# Substitutions in a nanobody against creatinine amidohydrolase

The target is a bacterial creatinine amidohydrolase.

Target sequence: MIEQIDPAAAWQFMLEHPEHVLIDVRDPIEFTMIGHPPGAHNVPLKFAPGWLVNPDFLEGVRQIVPDLATPVLLLCRSGQRSQEAAEQLSAAGYSKLYNIREGFEGPLDDSRHRSSRGGWRYRGLPWEQS

Starting nanobody, numbered sequentially along the chain: QVQLAESGGGLVQAGGSLRLSCAASGRILENGPMGWFRQAPGKERDFVAGITIRSGYTYYADSVKGRFTITRDNYKNTLYLQMDSLKPEDTAVYYCKGAAYDPSLRRRIPVWGQGTLVTVSS

Backbone model:
Amino acid sequence: MIEQIDPAAAWQFMLEHPEHVLIDVRDPIEFTMIGHPPGAHNVPLKFAPGWLVNPDFLEGVRQIVPDLATPVLLLCRSGQRSQEAAEQLSAAGYSKLYNIREGFEGPLDDSRHRSSRGGWRYRGLPWEQS
Amino acid sequence: QVQLAESGGGLVQAGGSLRLSCAASGRILENGPMGWFRQAPGKERDFVAGITIRSGYTYYADSVKGRFTITRDNYKNTLYLQMDSLKPEDTAVYYCKGAAYDPSLRRRIPVWGQGTLVTVSS
Repeated sequence: MIEQIDPAAAWQFMLEHPEHVLIDVRDPIEFTMIGHPPGAHNVPLKFAPGWLVNPDFLEGVRQIVPDLATPVLLLCRSGQRSQEAAEQLSAAGYSKLYNIREGFEGPLDDSRHRSSRGGWRYRGLPWEQS
Repeated sequence: QVQLAESGGGLVQAGGSLRLSCAASGRILENGPMGWFRQAPGKERDFVAGITIRSGYTYYADSVKGRFTITRDNYKNTLYLQMDSLKPEDTAVYYCKGAAYDPSLRRRIPVWGQGTLVTVSS
């Protein structure tokens, strides 16, 4: 089962469950330059600019999270890639999967800006960048 | 084997203060949080406060925000909870929690202390 979880609830869950792992499935440049939550592990699902699938995604997660019962929270830009990642992990036997709704940057508004209606950063949660 | 040991509990009058300590023996996972939980008699164990070990971000349950402060001493590998303006409702056994890697199971496991009793008299 893949649970949907809002950013603020995910932050609280992570503090309550120190055994968790947070996986950010965005491209490495998104992770580094746009920013990411503290403690996140970057395992890209797809690579910019062509959004080509990472053939090593599942193995990358297995190296960080070998135990299938570990709570895994998944984050991307707006929630779509992280849902796709969660589906692949569920098929691989991971049993405690949480998709963070809205992602890091959130959805586009009418002017095609992000972080104006939702997202980890919009919600005022902790984050870091280089 | 990783163990957590709480200390600093006791009897205190309402409005008073206590400082709890949680000493870790062994290696706690440092890329994640540690936290304090409490269990009142007949109740479930509730989250009180958490801190991310490396970055120092904190989070508090609404019932303790503004009265409790979580900190960590990196050199002593010790987690603290400063409890001020204590109320009878704060009476509980207080537990610290972290995570460790168990190499024989090859997985992350939660690690709990044994608890320290705090009693707040009216």

All structures here are computed, and the binding outcomes are inferred from their interfaces rather than measured.

## 1. N31D/P33A

In the binder's CDR1, N31 hydrogen-bonds to target H41, and P33 rests against target L15, P18 and H20. Replacing both is predicted to strengthen binding, and the variant becomes the incumbent.

D31 keeps the hydrogen bond and also packs against H41, while A33 retains only L15. Elsewhere, binder S55 gains a hydrogen bond to target E128, and binder R108 bonds to the backbone of target E19 and H20. Removing the rigid proline may let the loops settle differently, although the aspartate could contribute as well.

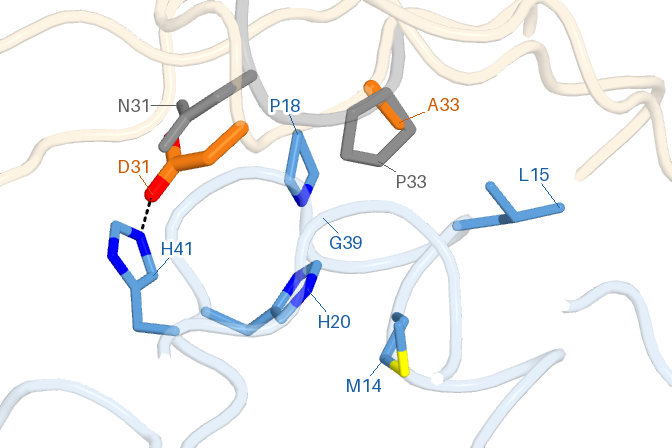
N31D and P33A near target L15, P18, H20 and H41, with old side chains in gray, new ones in orange and target residues in blue. The close-ups each come from a single predicted structure, whose polar contacts are dashed; the text counts only contacts that most of the models share.

## 2. T52V/P110Y

Binder T52 in CDR2 lies against target W11, and P110 in CDR3 against target E19. Predicted binding falls sharply, so the incumbent stays.

The variant cannot be placed reliably on the target. Valine is close to threonine in size but lacks its hydroxyl, while tyrosine adds bulk and removes proline's backbone constraint. Either change could be responsible.

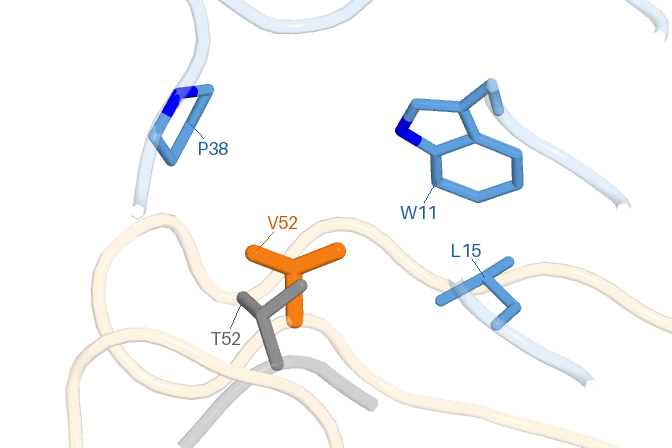
T52V beside target W11, L15 and P38.

## 3. R54T/A99P

Binder R54 has no stable contact with the target, whereas A99 in CDR3 sits against target P18 and E19. The pair is predicted to weaken binding greatly and is discarded.

No dependable model of the complex emerges. Proline may distort the CDR3 backbone where it meets the target, but an indirect effect of R54T cannot be excluded.

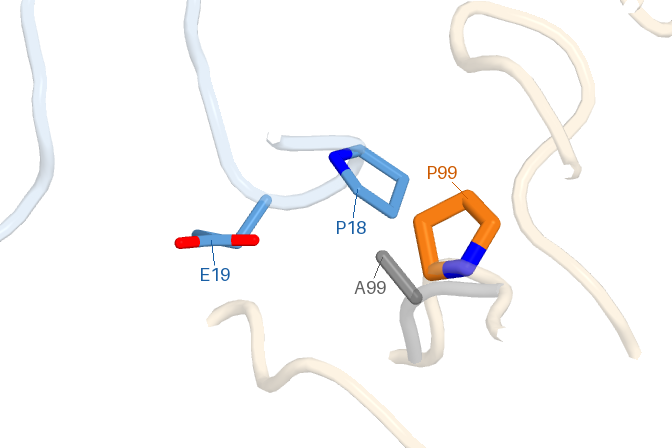
A99P next to target P18 and E19.

## 4. L29I/D31N/A33P

This trial alters binder L29, which has no lasting target contact, and reverts D31 and A33, which touch target H41 and L15 respectively. Modelled binding is essentially unchanged, and the incumbent is retained.

N31 hydrogen-bonds to target H41 and the G39 backbone, and P33 recovers P18 and H20, but the bonds that binder S55 and R108 gained in trial 1 disappear. These changes may offset each other. Unless L29I compensates, the result also suggests that the earlier gain is not robust.

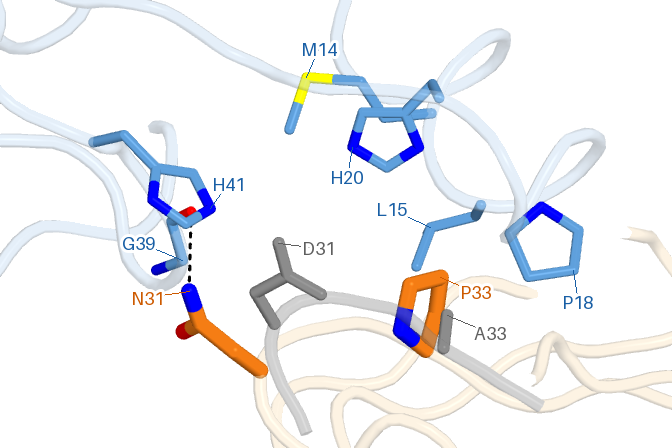
D31N and A33P among target L15, P18, H20, G39 and H41.

## 5. I51V/R108Q

Binder I51 only grazes target L15. R108 hydrogen-bonds to the backbone of target E19 and H20 and leans on V21. A large loss of binding is predicted, and neither substitution is kept.

The variant's position on the target is uncertain. Glutamine is shorter than arginine and uncharged, so it plausibly fails to engage the same backbone carbonyls, though I51V might also disturb the nanobody's own packing.

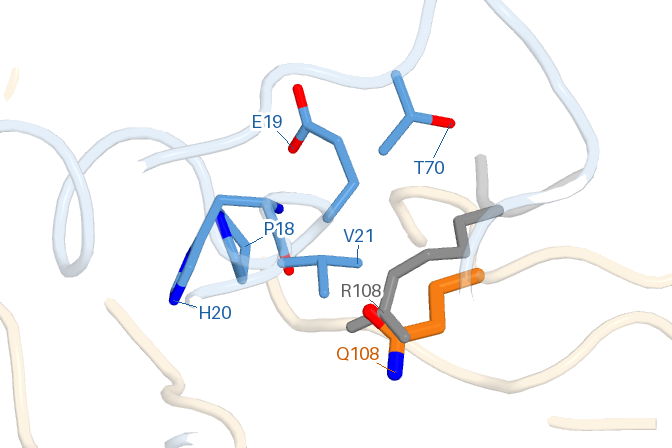
R108Q beside target E19, H20 and V21.

## 6. D31M/R54K/A99L

Binder D31 bonds to target H41, R54 has no consistent partner, and A99 contacts target P18 and E19. Together the substitutions are predicted to weaken binding severely, leaving the incumbent in place.

Without a reliable bound structure, the cause is conjectural. Methionine gives up the carboxylate facing H41, and leucine may be too large for the space that alanine occupies.

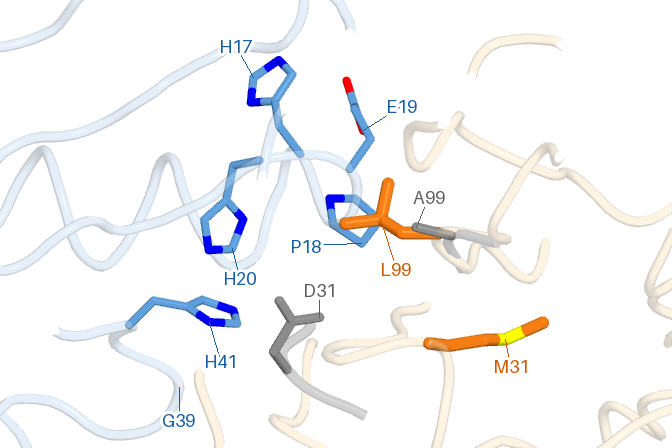
D31M and A99L, overlaid on the incumbent's pose, near target P18, E19, G39 and H41.

## 7. D31G/S55R/R107L

Binder D31 and S55 hydrogen-bond to target H41 and E128 respectively, and R107 lies against target D67. Computed binding is weaker, so the variant is set aside.

R55 forms a salt bridge with E128 and L107 still touches D67, but G31 loses H41 and merely brushes target G39. The salt bridge may not make up for that loss, or for placing a hydrophobic leucine beside an acidic residue.

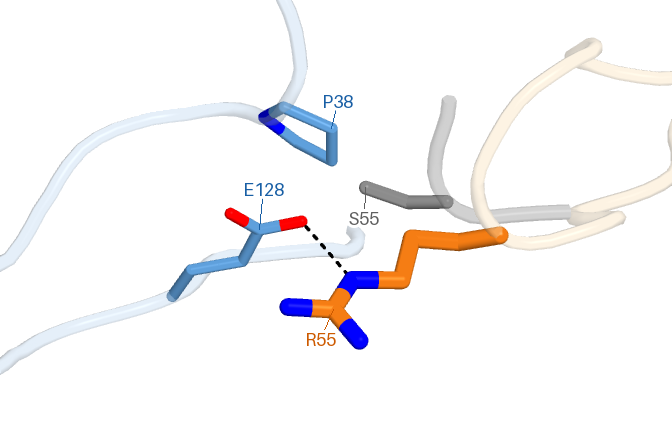
S55R with target P38 and E128.

## 8. I51L/Y57N/Y59I

In CDR2, I51 lightly touches target L15, and Y57 covers target W11, P38 and P126. Binder Y59 lies along W11, Q12 and L15 of a target helix, hydrogen-bonding to Q12. The combination is predicted to weaken binding and is not carried forward.

L51 remains marginal, N57 loses P38, and I59 keeps its packing without the hydrogen bond. Binder S55 trades its E128 bond for contact with P38, and A33 reaches target P18. Reduced aromatic coverage is a plausible cause, although the substitutions cannot be separated.

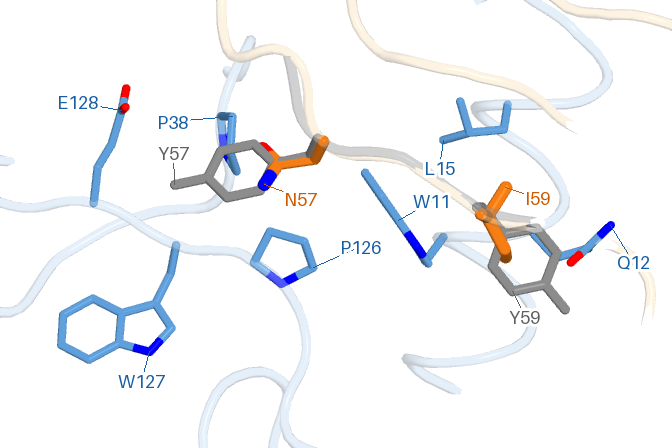
Y57N and Y59I facing target W11, Q12, L15, P38 and P126.

## 9. T58Y/R107K

Binder T58 makes glancing contact with target W11, and R107 rests on target D67. Predicted binding strengthens, making this variant the incumbent.

Y58 only skims W11 and L15, and K107 keeps a positive charge against D67. The contacts change too little to explain the gain.

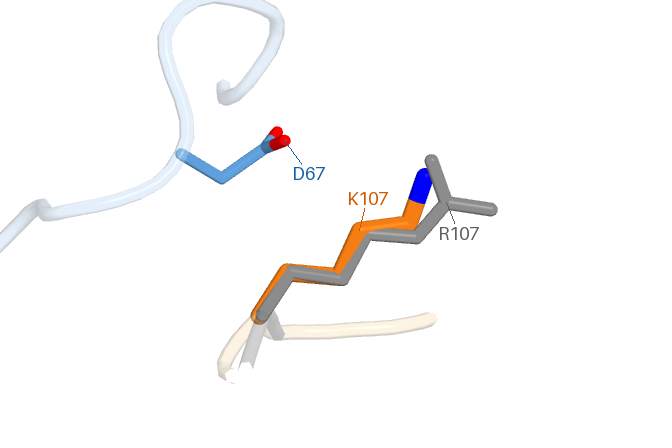
R107K beside target D67.

## 10. Y59N/P103S/L105G

In this incumbent, Y59 lies against target Q12 and L15, while P103 and L105 in CDR3 have no persistent target contacts. The substitutions are predicted to strengthen binding, and all pass into the incumbent.

N59 hydrogen-bonds to Q12, which the binder's framework residue F47 now also touches. The smaller side chain may allow a closer approach to the helix. S103 and G105 still lack stable contacts, but could help by altering the shape of CDR3.

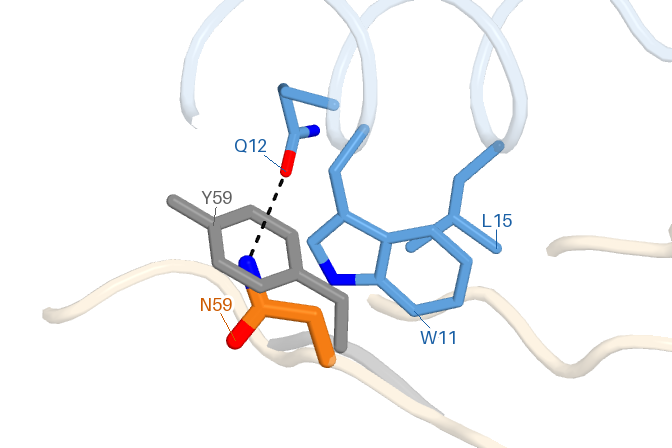
Y59N alongside target W11, Q12 and L15.

## 11. N59Y/R106G

Binder N59 bonds to target Q12, and R106 just reaches target P66. Binding is expected to weaken, and the incumbent stands.

Y59 spreads over W11, Q12 and L15 and still bonds to Q12, yet binder F47 loses its contact with Q12. More contact at one position evidently need not improve the whole interface. The result fits a preference for asparagine here, though added flexibility from G106 could also be costly.

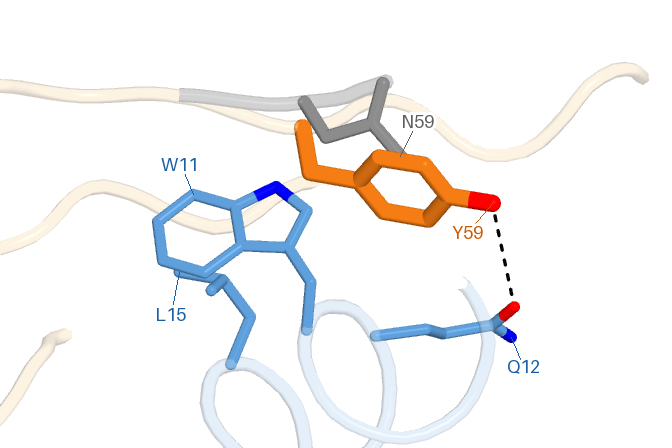
N59Y alongside target W11, Q12 and L15.

## 12. L29E/Y58V/R108E

Binder L29 grazes target P18, and Y58 grazes W11 and L15. R108 bonds to the backbone of target E19 and H20 while packing against E19 and V21. The prediction is much weaker binding, so the substitutions are dropped.

No trustworthy binding geometry is found. A glutamate side chain cannot donate arginine's hydrogen bonds and may be repelled by E19. This agrees with trial 5, although neither trial changes R108 alone.

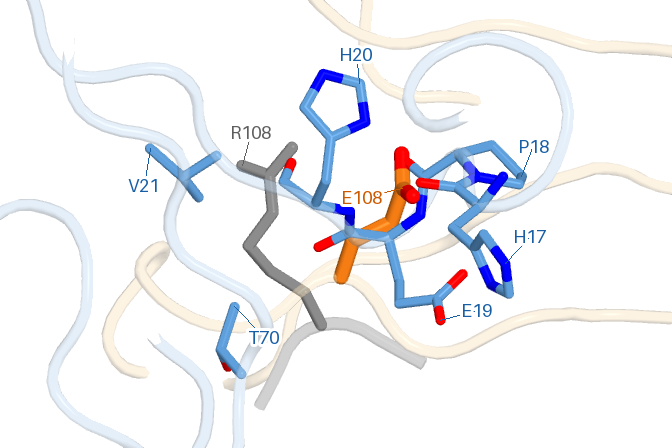
R108E, overlaid on the incumbent's pose, near target E19, H20 and V21.

## 13. D31H/T52Y/A99I

Binder D31 bonds to target H41, T52 contacts target W11, and A99 meets target P18 and E19. Modelled binding drops steeply, and the incumbent is unchanged.

The complex is too uncertain for its contacts to be read. Each substitution enlarges an interface side chain, so crowding is a reasonable explanation, though size cannot account for the loss with T52V/P110Y at position 52.

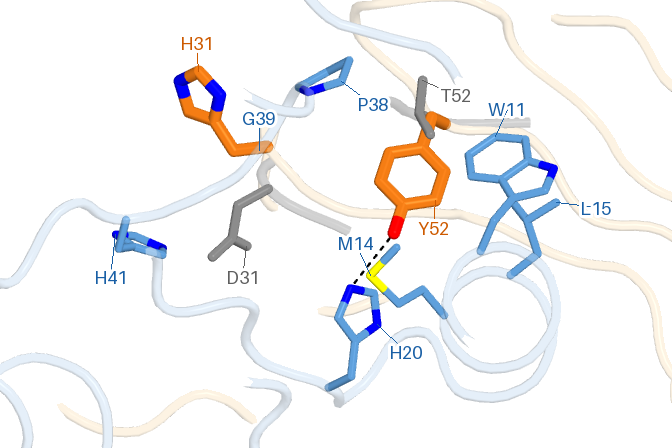
T52Y and D31H near target W11, L15, P38 and H41.

## 14. A33G/K97R

Binder A33 touches target L15, while K97 bonds to the backbone of target E16 and lies against P18. This pair is predicted to weaken binding and is not adopted.

R97 preserves the lysine's contacts and adds a salt bridge to target E19, whereas G33 loses L15 and scarcely reaches P18. Losing the methyl group against L15, or accommodating a bulkier arginine, may cost more than the salt bridge returns.

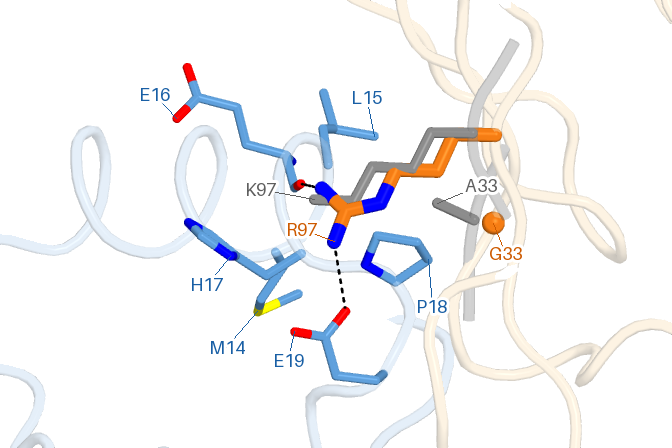
A33G and K97R near target L15, E16, P18 and E19.

## 15. G32V/N59G/K107Y

Binder G32 has slight contact with target P18, N59 bonds to target Q12, and K107 rests on target D67. Predicted binding declines, so the incumbent remains.

V32 packs against target P18 and H20, Y107 against P66 and D67, and binder K97 gains a salt bridge to E19. G59, however, loses the Q12 bond. That loss, the missing charge beside D67 or strain from replacing G32 may outweigh the added contacts.

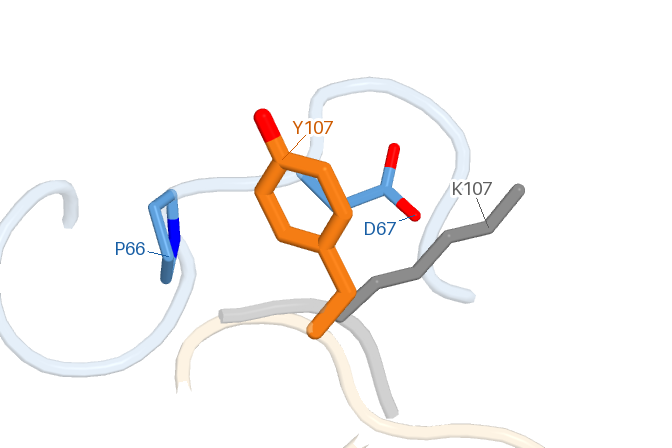
K107Y beside target P66 and D67.

## 16. S55G/Y58T/K107R

Binder S55 bonds to target E128, Y58 skims target W11 and L15, and K107 touches target D67. Binding is predicted to stay about the same, and the incumbent is kept.

G55 loses the E128 bond, T58 remains peripheral, and R107 forms a salt bridge with D67. Either these effects balance, or both the S55 bond and the substitutions from trial 9 matter little in this background.

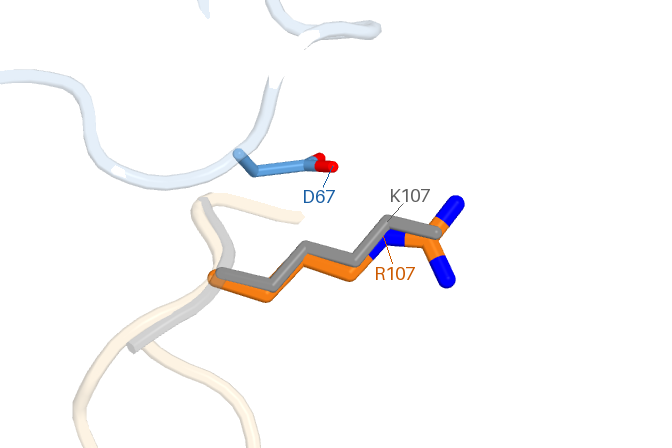
K107R beside target D67.

## 17. Y57M/G98D/R106M

Binder Y57 spans target W11, P38, P126 and E128, while G98 and R106 lightly touch target P18 and P66 respectively. The variant is predicted to bind far more weakly and is rejected.

M57 retains only W11 and P126, D98 still hardly reaches P18, and M106 packs against P66. The hydrogen bonds from binder S55 to E128 and from R108 to the E19 backbone are lost. Removing the aromatic ring may loosen CDR2, consistent with trial 8, and aspartate in place of glycine may distort CDR3.

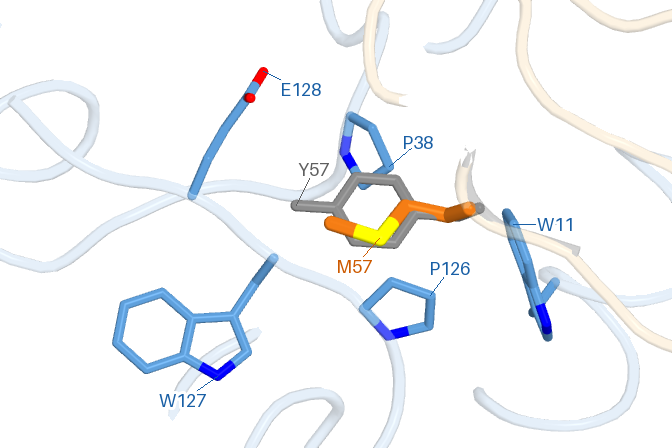
Y57M among target W11, P38, P126 and E128.

## The final design and what the target favors

The best design comes from trial 10 and carries N31D/P33A/T58Y/Y59N/P103S/L105G/R107K. Its interface is modelled with confidence, and it is predicted to bind far more strongly than the starting nanobody.

Final sequence: QVQLAESGGGLVQAGGSLRLSCAASGRILEDGAMGWFRQAPGKERDFVAGITIRSGYYNYADSVKGRFTITRDNYKNTLYLQMDSLKPEDTAVYYCKGAAYDSSGRKRIPVWGQGTLVTVSS

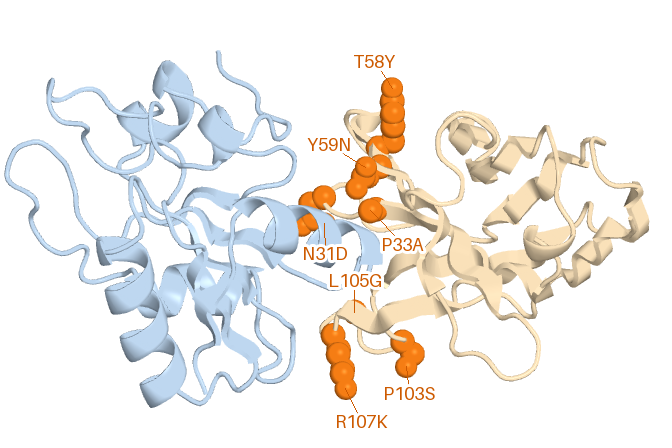
The final complex, with the target in pale blue, the binder in pale orange and side chains that differ from the start as orange spheres.

Every trial combines substitutions, so preferences at single positions are inferences. Along target residues E16 to V21, the predictions favor long, basic binder side chains that reach the backbone, as K97 and R108 do, together with compact packing from A99 and P110.

Around the target helix, they favor an aromatic Y57 spanning W11, P38 and P126, a small T52 against W11, and a short, polar N59 bonding to Q12. Framework F37 and F47 add aromatic packing on this helix. In CDR1, aspartate or asparagine at 31 suits target H41, and alanine or proline at 33 covers L15. Lysine or arginine at binder position 107 suits target D67, while the S55 bond to E128 appears replaceable.

The predictions argue against replacing binder R108 or Y57, putting bulk or proline at 99, and reducing 31, 33 or 59 to glycine. Extra salt bridges or packing bring no predicted gain in variants that give up these established contacts.